# Shaping a minibinder against a sigma-H factor

The starting design is a 64-residue minibinder that lays two helices against a largely helical surface of its target, an RNA polymerase sigma-H factor from Cytophagales. Nothing here has been assayed: every structure and every effect on binding is a model's prediction.

Target sequence: MINNQNDLLLIALIKKGDSRALDSLFKKYYNSLCRFASYFTGRNDLAEEIVADVFYKIWEKRESLMIDRNLRSYLFTATRHTSINYMKQEKNVMDELSDDLIENAPGPVETLMYQEFESNIHNLINILPQKRKAIFQLNRFEGFTYNEIAEILSLSSKTVENQMGKALKQLKLLQKTHLI

Starting binder: MSLFINRIAAKLKRQIKRGKNPKELKEPAHKLKVLFDTAKRSGDITPELEEVYEALQEKIKKSA

Backbone model:
Amino acid sequence: MINNQNDLLLIALIKKGDSRALDSLFKKYYNSLCRFASYFTGRNDLAEEIVADVFYKIWEKRESLMIDRNLRSYLFTATRHTSINYMKQEKNVMDELSDDLIENAPGPVETLMYQEFESNIHNLINILPQKRKAIFQLNRFEGFTYNEIAEILSLSSKTVENQMGKALKQLKLLQKTHLI
Amino acid sequence: MSLFINRIAAKLKRQIKRGKNPKELKEPAHKLKVLFDTAKRSGDITPELEEVYEALQEKIKKSA
């Protein structure tokens, strides 16, 4: 089965008004887009509404839709924009994502001794900044290039590279300790 | 069956239930009309979508 042909076929059918094609595309991307939206909102229920609105807009504007290349980039870009608009209605939390860094691994040996209870891969993954999780998903799960990620997230390519490098370093450390 | 149609219908149902004044119903009504016309042409009208459509029509009558 050639997945690229399926996506192109679904878009063509959507433009012709076939709602089953829209539903197939929705099902295909739903989980990935909801996970992505949740990085901006912190809420799964809101992420689900955001993704539904993205697809409603695609459907409503289907006749003028200009998706003849890179459907996936379009979907993730639209999801980010819609997520930001939702958060502006409640508070501009997304505008404050730029530099809230978890710069430090646990401190020197003393800190490690006090935290001897549990090292948990779940906890280590959860401490990643939301921006770094989004970048990691887009590159490793969705296969976007660093330049594409920079466009989707409105970041510099250097920022994307630096954040991805930090994410890979953390994962290599976890892999060495058999936590992944 | 349409996961997309049912997800949007559920959201619209909540918006219609919550709305008290005519301006709060305008956007949900437009979205619902688009969705209903789409489902009608495709033969995919669900009971959930019909329920929301009827609920909106009743609320429009009361507020008009």

On the binder's first helix, F4 nestles among target L22, F26, F55 and Y56, with L3 and I8 packing nearby. Further along, R7, K11 and R14 form salt bridges with target E48, D53 and E49, respectively. On the second helix, K31 and V34 rest against target Y56, while H30 and T38 hydrogen-bond to target E60 and W59.

Each candidate makes one change to the best design so far and is compared with it.

## 1. Candidate K31Y

The predicted verdict on K31Y is detrimental. Lysine on the second helix pairs with target D53 and packs against target Y56. Tyrosine replaces that flexible, charged chain with a bulky neutral ring, but the variant cannot be placed reliably, so the cause is uncertain. K31 stays.

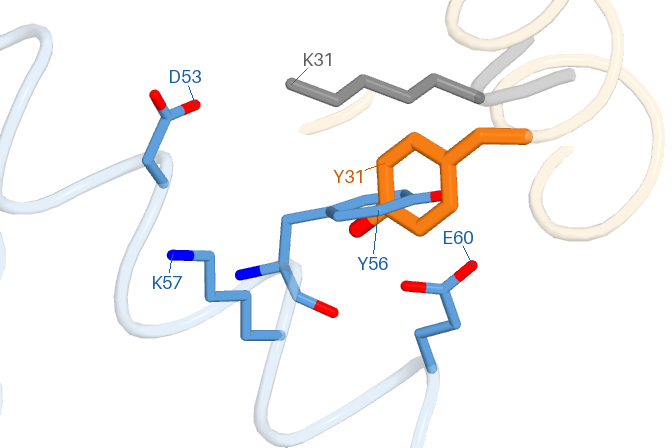
K31Y laid onto the earlier pose near target D53, Y56, K57 and E60, with the old side chain gray, the new one orange and target residues blue. The close-ups each come from a single predicted structure, whose polar contacts are dashed; some don't hold up in repeat predictions, and the text doesn't count them.

## 2. Candidate F4N

The computed binding outlook for F4N is likely negative. Phenylalanine fills the hydrophobic patch formed by target L22, F26, F55 and Y56. A small polar amide is presumably a poor substitute there, although no dependable pose emerges to show it. F4 stays.

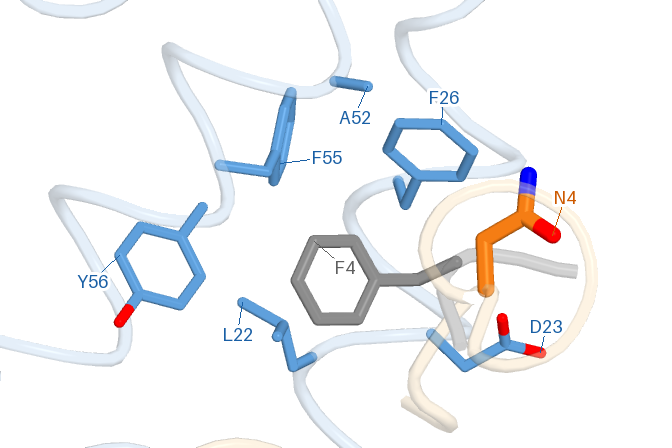
F4N laid onto the earlier pose, with target L22, D23, F26, A52, F55 and Y56.

## 3. Candidate L3H

The L3H variant shows essentially unchanged predicted binding. Leucine, at the start of the first helix, packs against target F26 and K27, and its backbone hydrogen-bonds to target D23. Histidine keeps only the K27 contact, and binder S2 also lets go of D23. These edge contacts seem to be expendable, but with no gain, L3 remains.

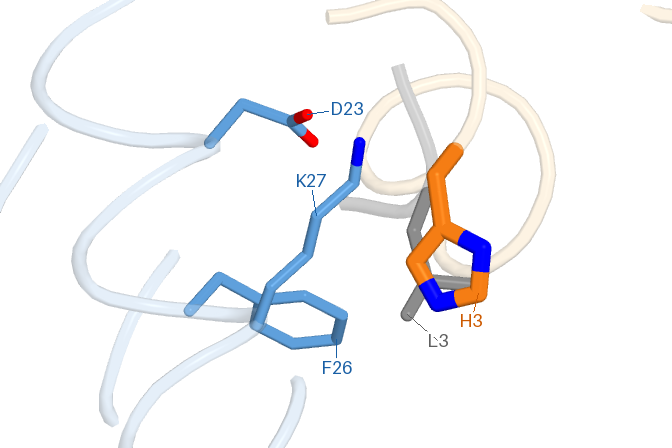
L3H beside target D23, F26 and K27.

## 4. Candidate R7K

The modelled interaction with the target benefits from R7K. Arginine hydrogen-bonds to target Y30 and forms a salt bridge with target E48. Lysine keeps the bridge and trades the hydrogen bond for packing against target F26 and Y30. Its slender hydrocarbon chain probably suits those rings while still delivering a charge. R7K is carried forward.

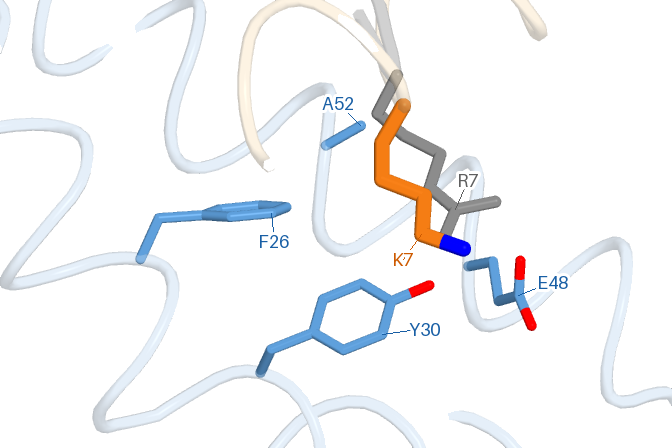
R7K among target F26, Y30, E48 and A52.

## 5. Candidate V34L

Following V34L, the complex is predicted to be less stable. Valine on the second helix packs against target Y56, whereas the larger leucine only grazes it. Binder H30 loses its hydrogen bond to target E60, and binder K31 its salt bridge to target D53, suggesting that the extra bulk disturbs the helix's seating. V34 stays.

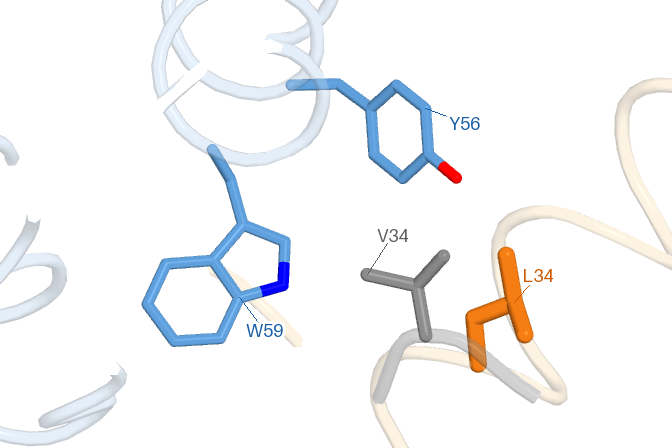
V34L next to target Y56 and W59.

## 6. Candidate K7L

What K7L does, basically, is reduce predicted binding. Leucine packs against target F26 and Y30 as lysine does, but cannot form the salt bridge to target E48. Covering the rings is apparently not enough, and a positive tip near this acidic residue may help. K7 stays.

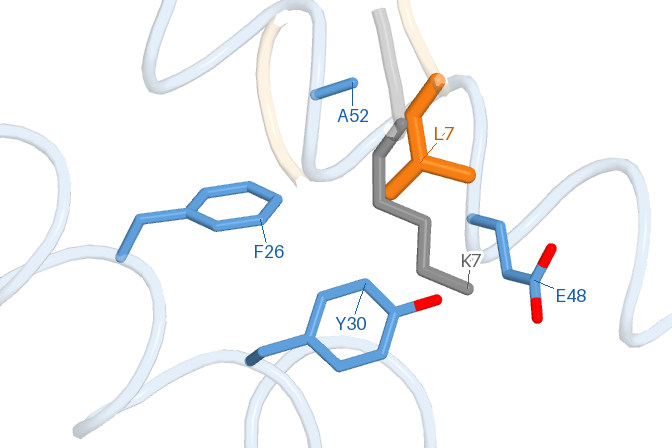
K7L with target F26, Y30, E48 and A52.

## 7. Candidate F4V

F4V is judged detrimental to modelled binding. Valine still touches target L22 and F26, but loses phenylalanine's packing on target F55 and Y56 and the backbone bond to target D23. The binder shifts, bringing its M1 against target S19, L22 and D23, while its I8, H30 and T38 lose contacts with target A52, E60 and W59. Together with F4N, this suggests that the patch needs size as well as hydrophobicity. F4 stays.

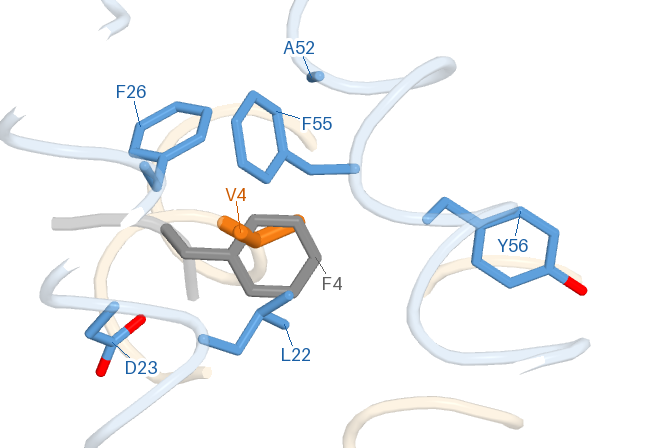
F4V among target L22, D23, F26, A52, F55 and Y56.

## 8. Candidate K31V

For K31V, the predicted binding outlook is strongly negative. Short, nonpolar valine cannot reproduce lysine's salt bridge to target D53, and no trustworthy pose shows whether packing on target Y56 survives. Lost polar contact is a plausible but unconfirmed explanation. K31 stays.

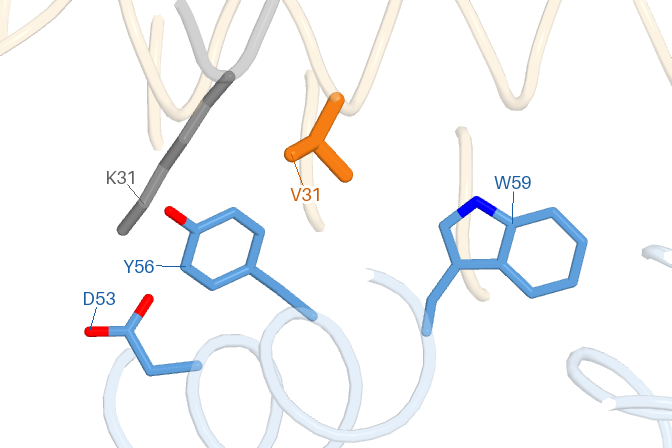
K31V near target D53, Y56 and W59.

## 9. Candidate R14M

The R14M variant shows greatly reduced binding in the model. Arginine on the first helix pairs with target E49, while methionine finds no consistent partner. The binder moves, losing the hydrogen bonds from its H30 and T38 to target E60 and W59, and its R41 leaves the like-charged target R62. A polar link at position 14 may help hold the whole binder in place. R14 stays.

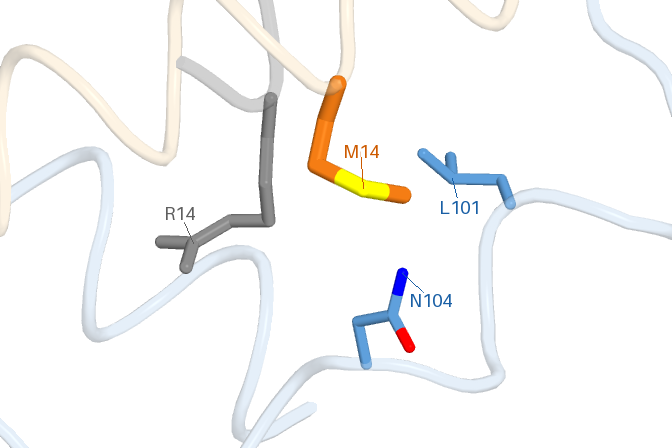
R14M, with the old binder laid onto the new pose, near target L101 and N104.

## 10. Candidate K11A

The predicted interaction with the target benefits from K11A. In the best design so far, this first-helix lysine packs against target E49 and D53, forms a salt bridge with D53 and hydrogen-bonds to target Y86. Alanine keeps only the E49 packing, but binder Q15 now bonds to Y86 and binder R18 pairs with E49. Removing a long side chain seems to make room for its neighbours, so even a well-connected residue can be worth replacing. K11A is carried forward.

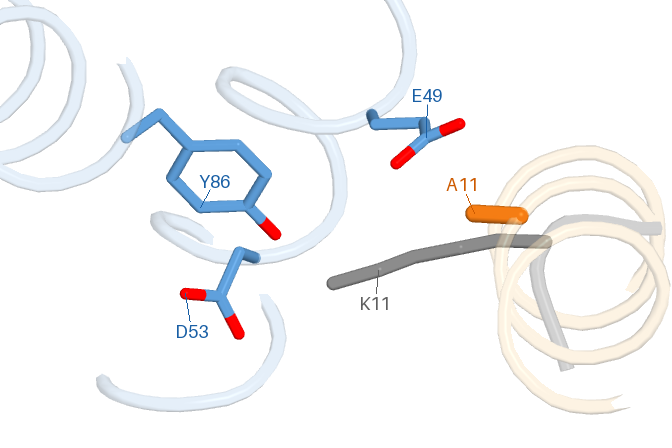
K11A facing target E49, D53 and Y86.

## 11. Candidate Q15M

After Q15M, the complex is expected to be less stable. Glutamine's amide provides the newly gained hydrogen bond to target Y86. Methionine is similar in length but makes no lasting contact, which suggests that the polar end is what counts. Q15 stays.

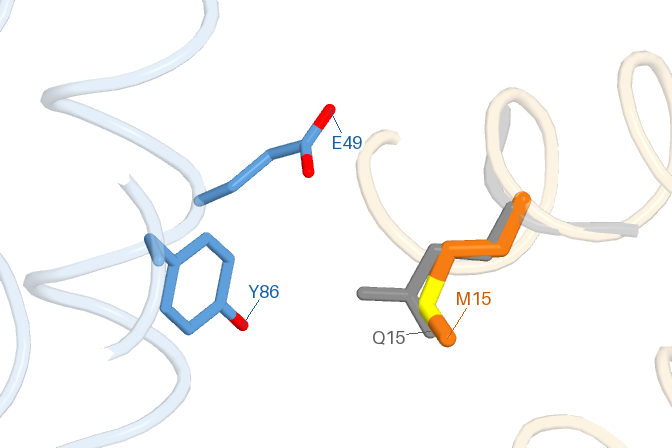
Q15M near target E49 and Y86.

## 12. Candidate R14N

In essence, R14N leaves predicted binding as it was. The salt bridge to target E49 becomes a hydrogen bond to the same residue. Set beside R14M, this suggests that polar contact matters more than charge, though binder R18 now also engages E49 and may cushion the change. R14 is retained.

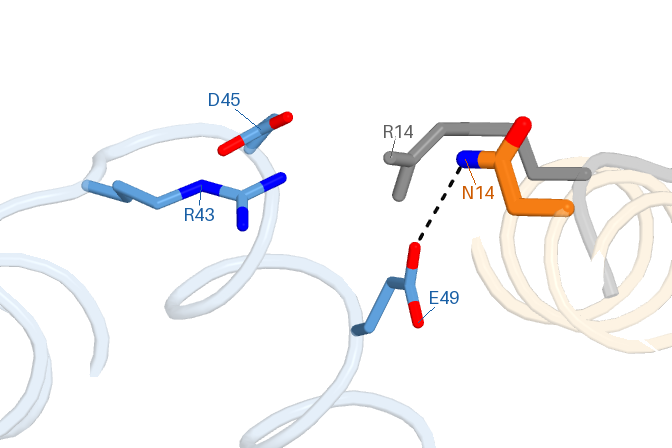
R14N with target R43, D45 and E49.

## 13. Candidate V34A

The computed verdict on V34A is detrimental. Alanine still packs against target Y56, so the contacts alone do not explain the drop, though a lone methyl probably covers less of the ring. With leucine also faring worse, valine looks like the best-fitting size of those tried, and it stays.

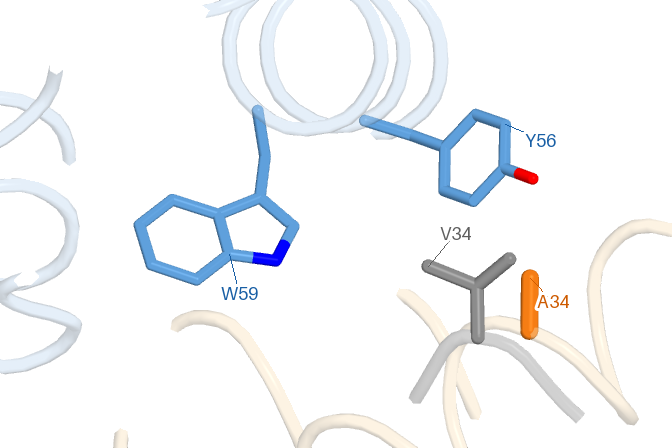
V34A beside target Y56 and W59.

## 14. Candidate S42A

The modelled binding outlook for S42A is likely neutral. Serine, late in the second helix, only brushes target S19, and alanine does the same. The hydroxyl appears to contribute little at this fringe. S42 is retained.

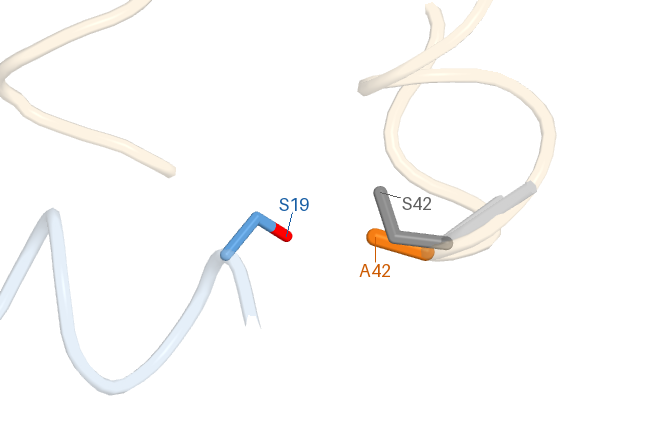
S42A near target S19.

## 15. Candidate K31T

The K31T variant shows about the same predicted binding. Threonine gives up the salt bridge to target D53, keeps the packing on target Y56 and hydrogen-bonds to target E60. Binder P28 and L35 gain packing on target Y56 and W59, while binder R18 approaches the like-charged target R43. Binder S2, Q15 and H30 lose their hydrogen bonds to target D23, Y86 and E60.

The D53 bridge therefore looks replaceable. Threonine resembles valine in shape, so its hydroxyl may explain their different outcomes, although the designs also differ at position 11. Tyrosine has a hydroxyl too, but may be too bulky to use it. K31 is retained.

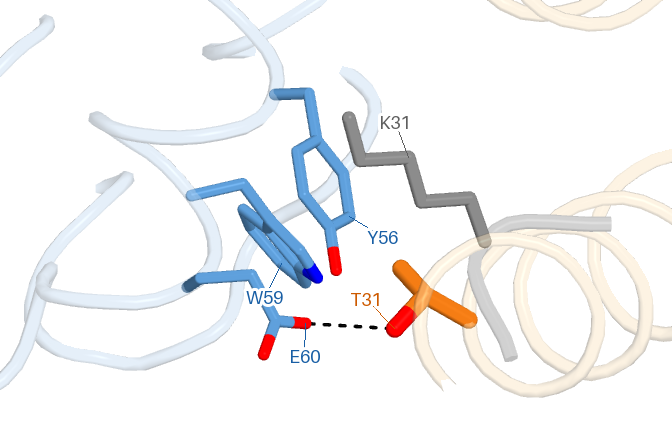
K31T, with the old binder laid onto the new pose, beside target Y56, W59 and E60.

## 16. Candidate K7Y

The modelled interaction with the target suffers with K7Y. Both residues pack against target F26 and Y30; lysine's bridge to target E48 is not seen in the best design so far. The differences lie elsewhere. Binder F4 trades packing on target Y56 for D23, binder I8 picks up Y56, and binder L3 and Q15 lose target F26 and Y86. The ring may unsettle the first helix, and, like leucine, it lacks lysine's charge and flexibility. K7 stays.

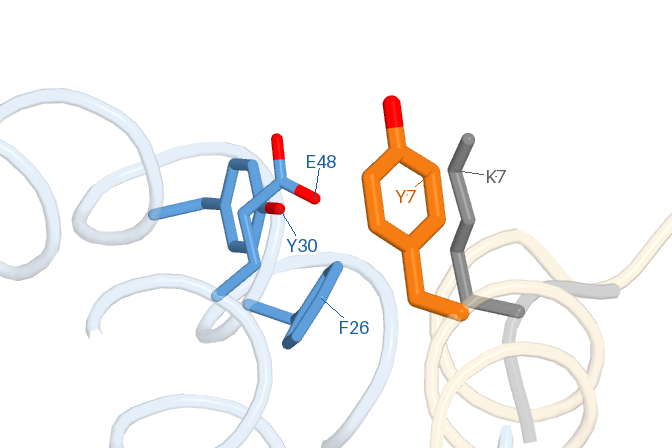
K7Y against target F26, Y30 and E48.

## 17. Candidate I8L

With I8L, the complex is predicted to be more stable. Isoleucine on the first helix packs against target A52 alone. Leucine also reaches target Y56, and binder H30 gains a hydrogen bond to that tyrosine. The two side chains are the same size, but leucine branches further from the backbone, which probably fits this space better. I8L is carried forward.

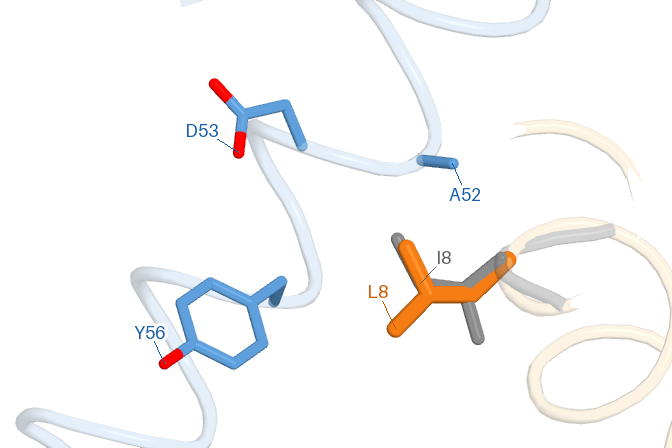
I8L among target A52, D53 and Y56.

## 18. Candidate T38Q

The effect of T38Q is to cut predicted binding sharply. Threonine on the second helix both packs against and hydrogen-bonds to target W59; the longer glutamine keeps only the bond. The binder shifts, and its M1 meets target S19, L22 and D23, while its S2, L8 and A11 lose contacts with target D23, Y56 and E49. A compact fit against the tryptophan seems to matter beyond the hydrogen bond. T38 stays.

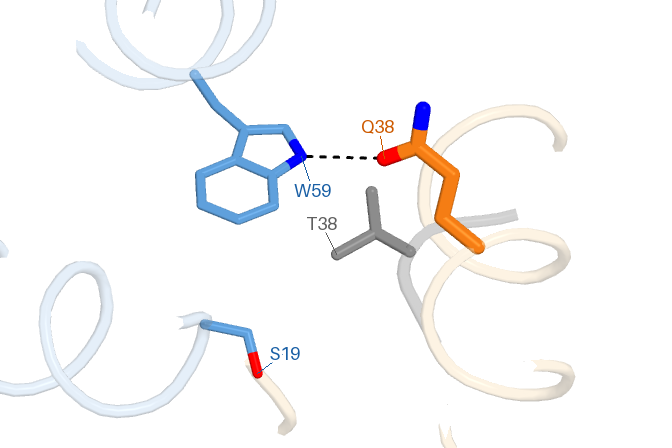
T38Q with target S19 and W59.

## The final design

The best design overall combines R7K, I8L and K11A. It is predicted to bind far better than the starting design, and its interface is modelled with confidence.

Final binder: MSLFINKLAAALKRQIKRGKNPKELKEPAHKLKVLFDTAKRSGDITPELEEVYEALQEKIKKSA

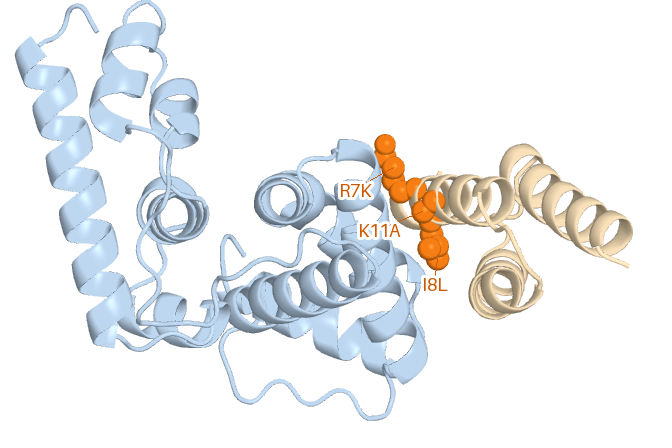
The whole final complex, with the target pale blue, the binder pale orange and the side chains that differ from the start as orange spheres.

## What this target wants from a binder

The predictions favor a closely fitted hydrophobic centre. Binder position 4 does best with a large aromatic side chain against target L22, F26, F55 and Y56. Leucine at 8 and valine at 34 add packing on target Y56, threonine at 38 fits target W59, and lysine at 7 lies along target F26 and Y30.

Around that centre, they favor polar partners for polar target residues. Alanine at binder position 11 appears to leave room for binder Q15 and R18 to engage target Y86 and E49. Position 14 accepts arginine or asparagine facing target E49, and position 31 accepts lysine reaching target D53 or threonine reaching target E60. Binder positions 3 and 42 tolerate the changes tried.

The predictions argue against smaller side chains at binder position 4, leucine or tyrosine at 7, resizing valine at 34, and a longer side chain at 38. They also disfavor a bulky ring at 31, and nonpolar replacements at 14, 15 and 31.